Shaping a helical minibinder against a VOC family protein

The target was a VOC family protein from an Actinomycetes bacterium, possibly a single domain of it, with this sequence: MSDDFMPLDGWDHLELWVGNAKQSAYFYEHALGFTRAAYAGPETGVRDRASYVLEQGEIRLLVTSGVRSDSEIARFAALHGDAARDVALQVPDAGAAYREAVGRGATSVAEPRWLEDEHGRVELATIATYGEVVHTFVNRSDYSGPYLRGTYRSRRTVTSAPASGSLRSTTSSATSSSAA

The starting binder was a helical miniprotein of 73 residues: MKMTPEEVLKDFEKRIEDSDDTPQEIYKKMREYLKEVAKEQGPDREFLKEAMLVLLANFQKIVDEHEERRKKR

Co-folded model of the target and the binder:
């Protein structure tokens, strides 16, 4: 009996900041059977990072690494190893969730804003939690893309990945970069 | 009653420590472990989310350490 019991109601996604996103994505695809649903990186016009959207059942996992060694993402991965950055929460009203959290003392990281593309629109807002983990509140009720509007591009399946080369040749040592 | 994230990692690592599991088999055991935790905890969905987060965020490390342990046997 196959049961997709992964109790993620209330989550939108988990984003890890890692030393090498391509290697991490390969590991999740090959070792764990995730499907690569989307990609954003230099090949798609995103110059500061590479992000792979990975899905299995209700799990949406992003692995993101910096393009430059001096980026915030690269420094995070060097300091903490491959680690959770964003526990994103799916909410009916991201502005309201944000205002309540900030009113209770949470530190703002990003104010409420709408992003729009061909798949619809998403409202986002981000607060700090303890440590360096953030919560992004996501209202995607009017959005049909595989991830988020903006830099994370999508409609391609893993089998139709961008022309950035074969992702299946990467070894599974993706949890560390030079610093982890 | 409620385990910390560190205790979840150690409890899961203990469960797989003497096996010859592949990374995919370890992942299946992780999912089964989370189902067991869900039965035991019942309505404590926040603990279950935290358990899932800590295991997923550290999964590559778990696999790497398991492989090192196997080789020493």

The site in question spanned several parts of the target. Its helices contributed F27, Y28, A31 and L32, its strands D12, H13, L14, Q56, I59, R60, L61 and A84, and its loops P7, D9, W11, F34, E58 and D82. All the structures and binding outcomes described here were computed, and none was measured. Each variant made a single substitution in the best design so far, the current lead, and was judged against it.

We begin with Q24E, in the binder's second helix. The starting design had no reliable placement on the target, so Q24 had no contacts to speak of. The modelled interaction got stronger, and this variant became the current lead. The binder now settled onto the site, with E24 resting against target A31. Glutamate is about the size of glutamine but carries a negative charge, and that modest contact does not explain why the exchange mattered.

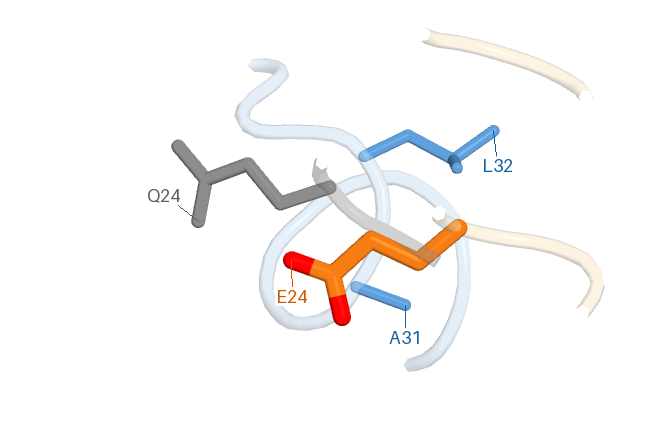
Q24E near target A31 and L32, with the old side chain in gray, the new one in orange and the target's residues in blue. Here and below, any dashes link polar atoms that lie close in one sampled model; some don't hold up in repeat predictions, and the text doesn't count them.

One turn along the same helix came Y27L. The binder's tyrosine lay against target L32, F34 and Q56, and it made a hydrogen bond to Q56. The substitution was predicted to diminish binding sharply. With leucine there, the binder had no dependable placement. Leucine kept the hydrophobic character but gave up both the flat ring and the hydroxyl, and either loss could have been responsible.

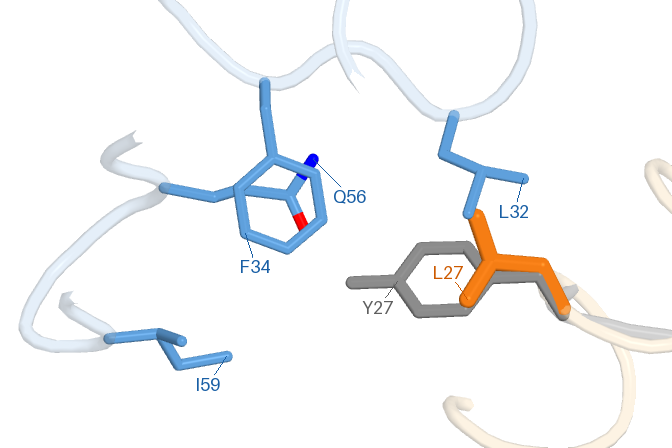
Y27L laid onto the earlier design's pose, with target L32, F34, Q56 and I59.

A57L was in the binder's third helix, where the alanine's methyl group touched target L14. This change was computed to be unfavorable, and A57 stayed. The variant could not be docked with any certainty. A likely reading is that the helix ran close to the target's strand here, leaving too little room for leucine.

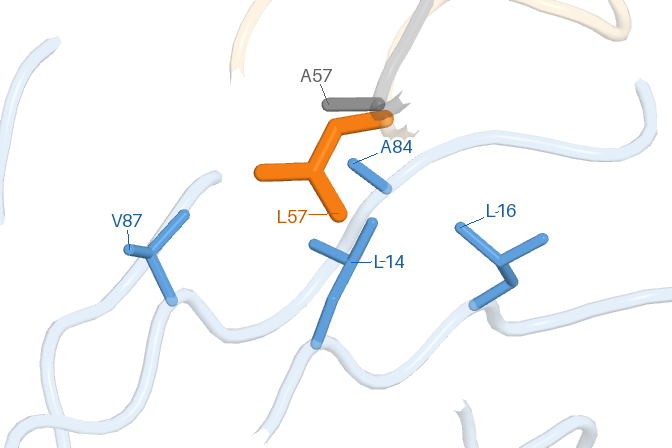
A57L laid onto the earlier design's pose, with target L14, L16, A84 and V87.

P43L fell in the loop between the binder's second and third helices. The proline had no consistent contact with the target. The substitution was expected to enhance affinity, and it joined Q24E in the current lead. L43 made no lasting contact either, so the interface offers no explanation. Removing proline frees the backbone, which may have let the neighboring helices sit more comfortably.

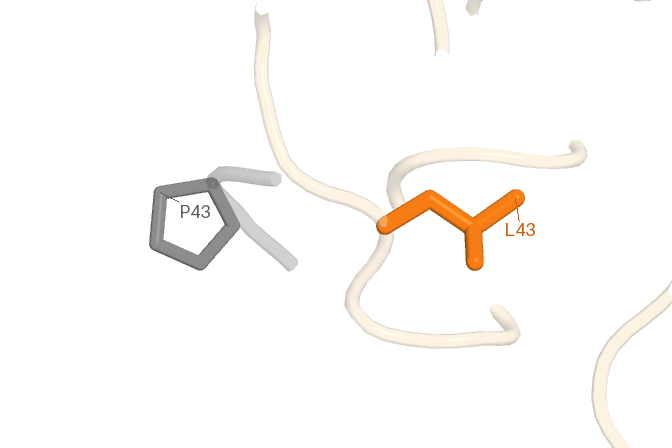
P43L with the old binder laid onto the new pose and no target residue close enough to be drawn.

A57V returned to the binder alanine that touched target L14. It was predicted to be harmless but no real help, and the lead kept alanine. Valine reached target A84 as well as L14, the binder shifted, and binder K49 gained a hydrogen bond to the backbone of target W11. The position apparently had room for a slightly larger side chain, though the added contacts brought no net benefit.

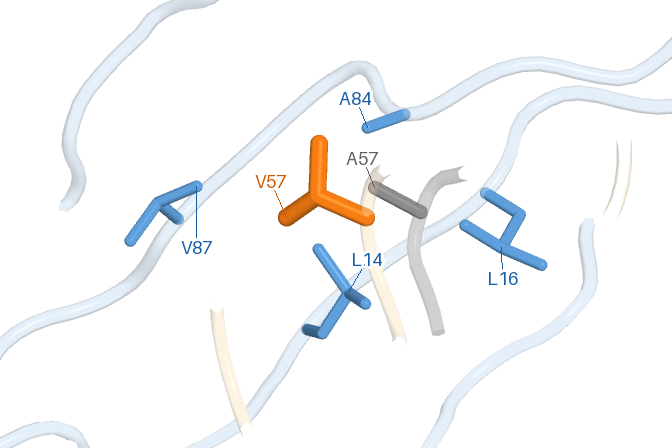
A57V with target L14, L16, A84 and V87.

R45N changed an arginine near the start of the binder's third helix, which had no regular partner on the target. The modelled interaction was essentially unchanged, so R45 remained. Asparagine found no partner either, although the hydrogen bond from binder K49 to the backbone of target W11 appeared again. In this lead, the long, positively charged side chain seemed dispensable.

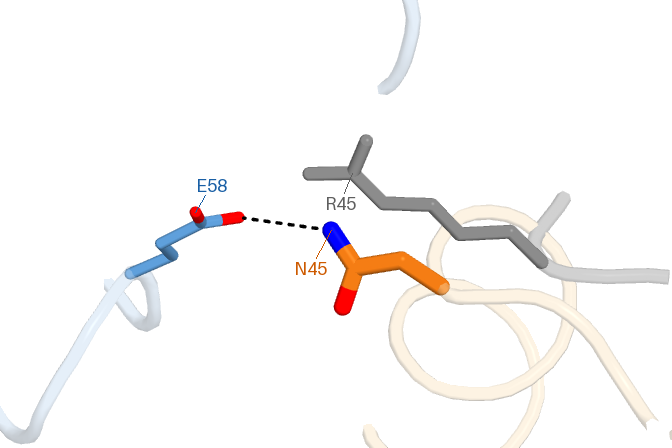
R45N with target E58.

Y27H placed a different ring where the binder's tyrosine met target L32, F34 and Q56. The result was computed to be strongly unfavorable. The binder no longer held a credible position on the target. Histidine is aromatic and can form hydrogen bonds, but it is shorter and more polar, so it probably could not cover the hydrophobic residues and reach Q56 as tyrosine did.

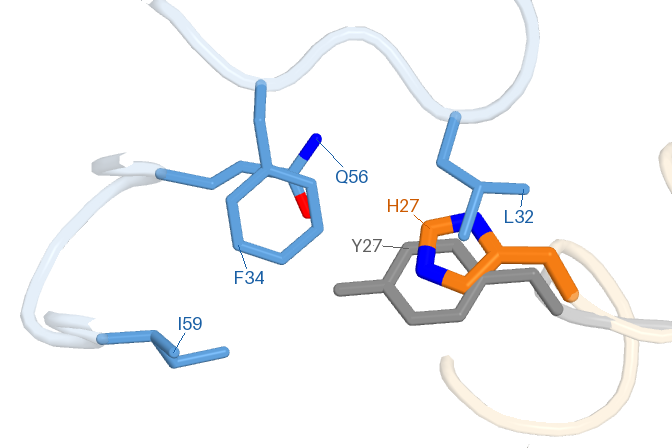
Y27H laid onto the earlier design's pose, with target L32, F34, Q56 and I59.

With R45Y, an aromatic ring replaced the binder arginine that lacked a consistent target contact. This was expected to reduce affinity greatly, and the lead stood. No well-defined complex emerged. Since asparagine had been tolerated, the lost charge was an unlikely cause on its own. The stiff, bulky ring may have fitted poorly beside the target's loops, but the contacts do not establish that.

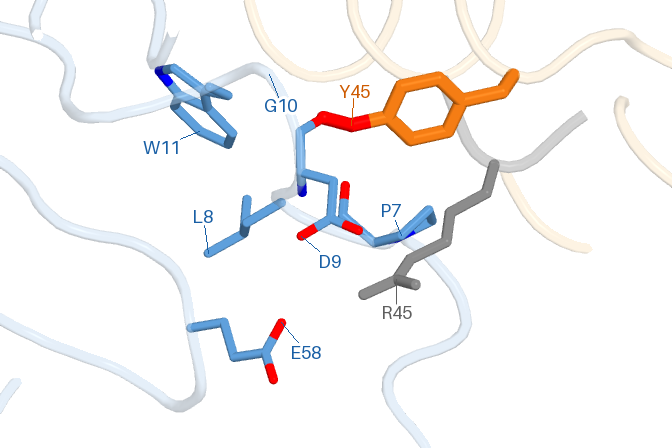
R45Y with target P7, L8, D9, G10, W11 and E58.

R31F was in the binder's second helix, where the arginine donated a hydrogen bond to target Q56. The modelled interaction got much weaker. The binder's placement became uncertain, and the substitution was dropped. Phenylalanine cannot donate that bond, and it may also have been awkwardly shaped for a spot occupied by a flexible, polar side chain.

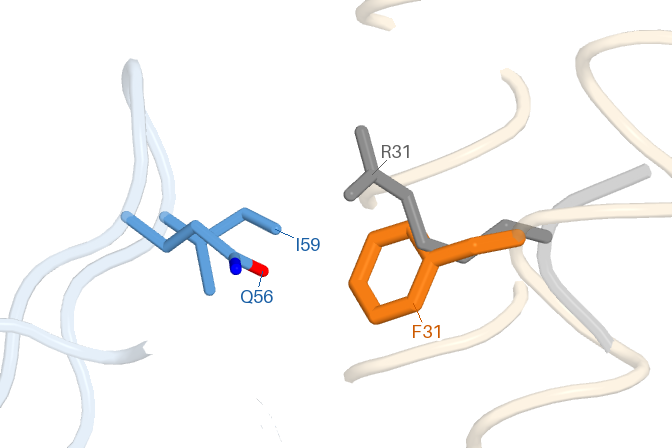
R31F with target Q56 and I59.

Y27Q put an amide in place of the binder tyrosine that leaned on target L32 and F34 and bonded to Q56. It was predicted to be very harmful. Here too, the binder found no trustworthy resting place. Glutamine could in principle form a hydrogen bond, which suggests that this ability was not enough without a broad ring to cover the hydrophobic patch.

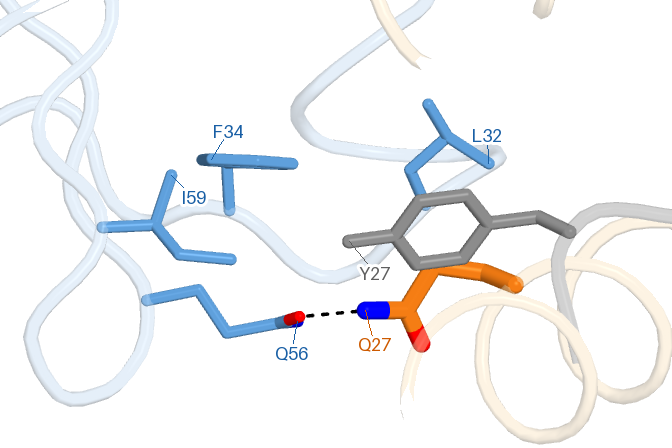
Y27Q with target L32, F34, Q56 and I59.

E24F changed the binder's glutamate, which in the current lead only grazed target A31 and L32. The substitution was computed to be highly unfavorable, and E24 was kept. The variant had no convincing bound arrangement. Nearby hydrophobic residues evidently did not amount to a pocket for a large ring, and losing the negative charge may have contributed.

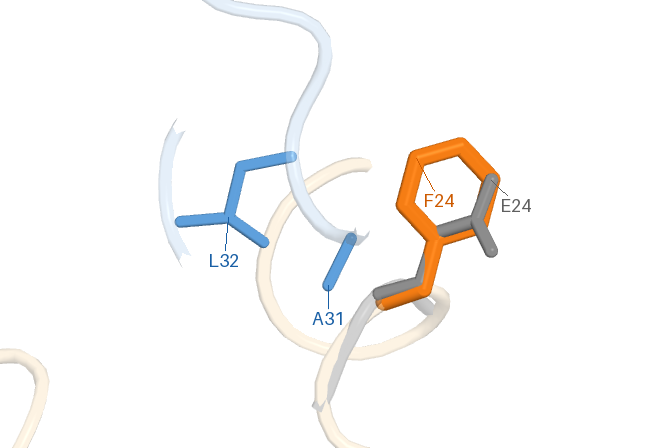
E24F laid onto the earlier design's pose, with target A31 and L32.

Y27K brought a positive charge to the binder position that contacted target L32, F34 and Q56. A large loss of binding was predicted. The complex again lost its definition, plausibly because lysine offered a thin chain and a charged tip to a largely nonpolar patch. Taken with leucine, histidine and glutamine, this suggested that the site favored tyrosine's combination of size, ring and hydroxyl.

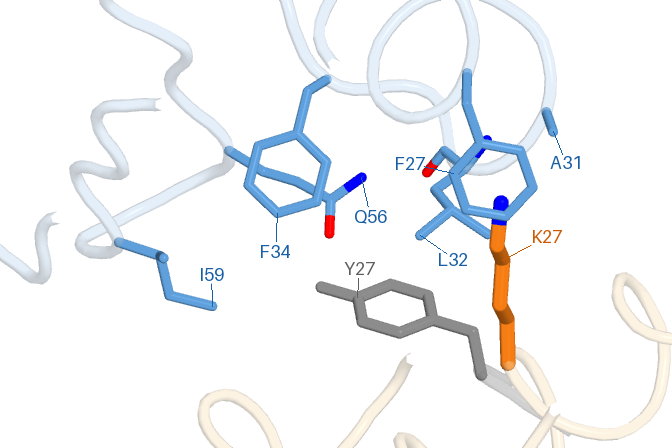
Y27K laid onto the earlier design's pose, with target F27, A31, L32, F34, Q56 and I59.

A57K put lysine where the binder's alanine sat against target L14. This was expected to reduce affinity severely. No reliable placement survived. With valine tolerated and leucine not, space already looked limited, and lysine probably added the cost of burying a charge among hydrophobic residues.

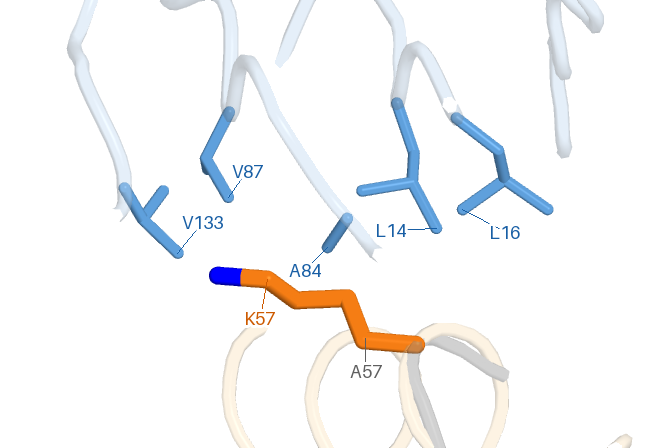
A57K laid onto the earlier design's pose, with target L14, L16, A84, V87 and V133.

P23Y altered the start of the binder's second helix, where proline nestled against target F27. The modelled interaction became far weaker, so the proline stayed. The binder could not be positioned with any assurance. Proline suits the first turn of a helix and presents a compact surface to an aromatic ring, and tyrosine may have disturbed both roles.

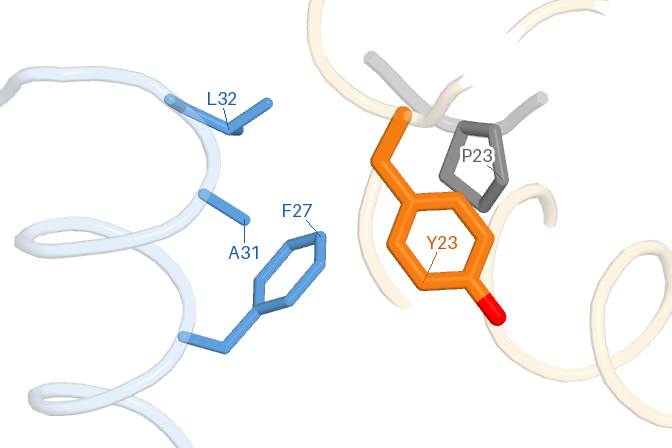
P23Y with target F27, A31 and L32.

E24I placed a branched hydrophobic residue where the binder's glutamate brushed target A31 and L32. It was predicted to diminish binding and was not retained. Isoleucine did make contact with A31, but the binder shifted, and its P23 lost touch with target F27. One contact seems to have come at the expense of another. Glutamate had now outperformed glutamine, phenylalanine and isoleucine, hinting that its charge mattered, although no charged partner was evident.

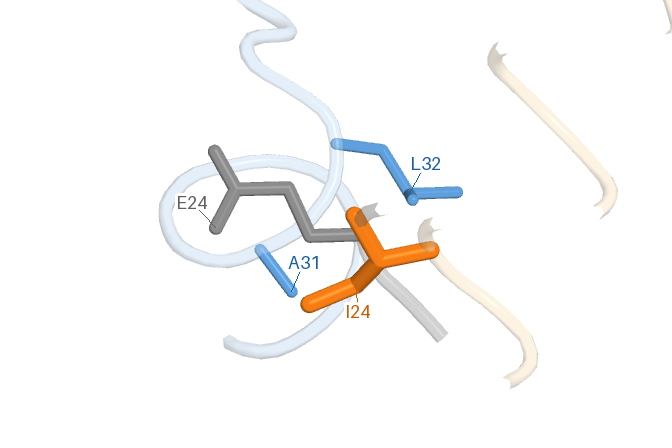
E24I with target A31 and L32.

M52A shortened a methionine in the binder's third helix that rested on target I59. The computed effect was about neutral, and the lead kept methionine. Alanine gave up I59 and had only glancing contact with target M6, P7 and L8. The methionine's contact therefore seemed to contribute little in this lead.

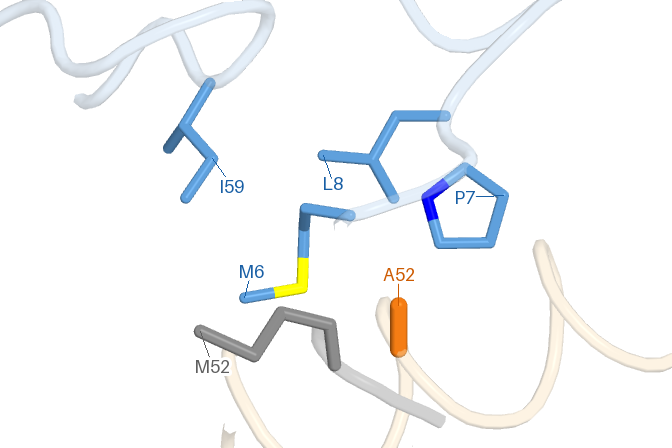
M52A with target M6, P7, L8 and I59.

Next door was L53Y, where the binder's leucine touched target W11 and V87. This substitution was predicted to boost binding greatly, and the variant became the current lead. The binder shifted, and the tyrosine lay against target W11, H13, L14 and I59 while hydrogen bonding to the backbones of D12 and R60. Binder L56 also gained contact with target F34. The ring probably filled the space more fully than leucine, while its hydroxyl satisfied backbone groups that a pure hydrocarbon could not.

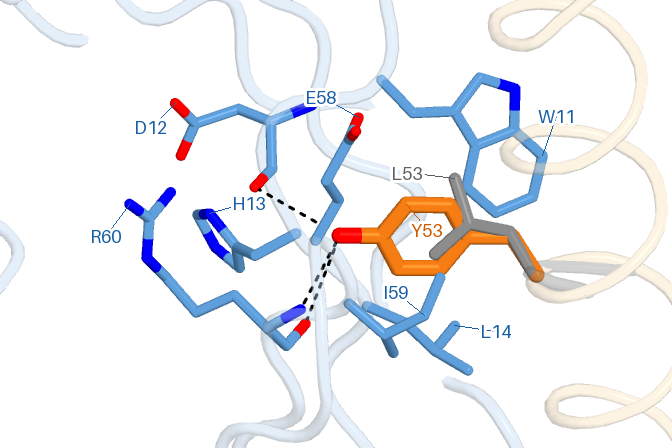
L53Y with the old binder laid onto the new pose, alongside target W11, D12, H13, L14, E58, I59 and R60.

That variant was the best overall. It carried Q24E, P43L and L53Y, had a confidently modelled interface, and was predicted to bind far more strongly than the starting design. Its sequence was: MKMTPEEVLKDFEKRIEDSDDTPEEIYKKMREYLKEVAKEQGLDREFLKEAMYVLLANFQKIVDEHEERRKKR

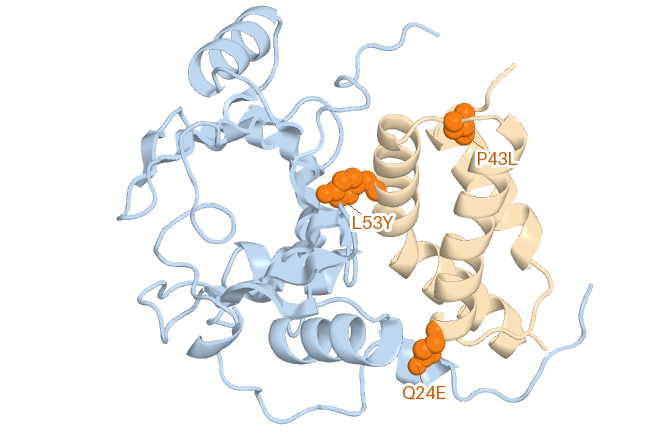
The whole final complex, with the target in pale blue, the binder in pale orange and the side chains that differ from the start as orange spheres.

So what did this target want from a binder? Above all, the predictions favored tyrosine at binder positions 27 and 53, each pairing a ring against hydrophobic residues with hydrogen bonding. Y27 covered target L32 and F34 and bonded to Q56, while Y53 lay among W11, H13, L14 and I59 and reached the target's backbone. Around them, binder V54 met target W11, L56 met L14, F34 and L61, F59 met L32, and Q60 met D82, while K49 bonded to the backbone of W11. Those supporting positions were never varied.

The predictions also favored a small nonpolar residue at binder position 57, glutamate at 24, proline over tyrosine at 23, arginine over phenylalanine at 31, and leucine over proline at 43. Binder M52 and R45 had tolerated smaller residues in an earlier lead. In the final complex, however, R45 formed a salt bridge with target E58, with the like charge of binder E46 close by, so that tolerance may not carry over. The changes computed to be unfavorable were every tested replacement of Y27, leucine or lysine at 57, hydrophobic residues at 24, and aromatic rings at 23, 31 or 45. In these models, added bulk paid off where the target had both room for it and partners for its polar group.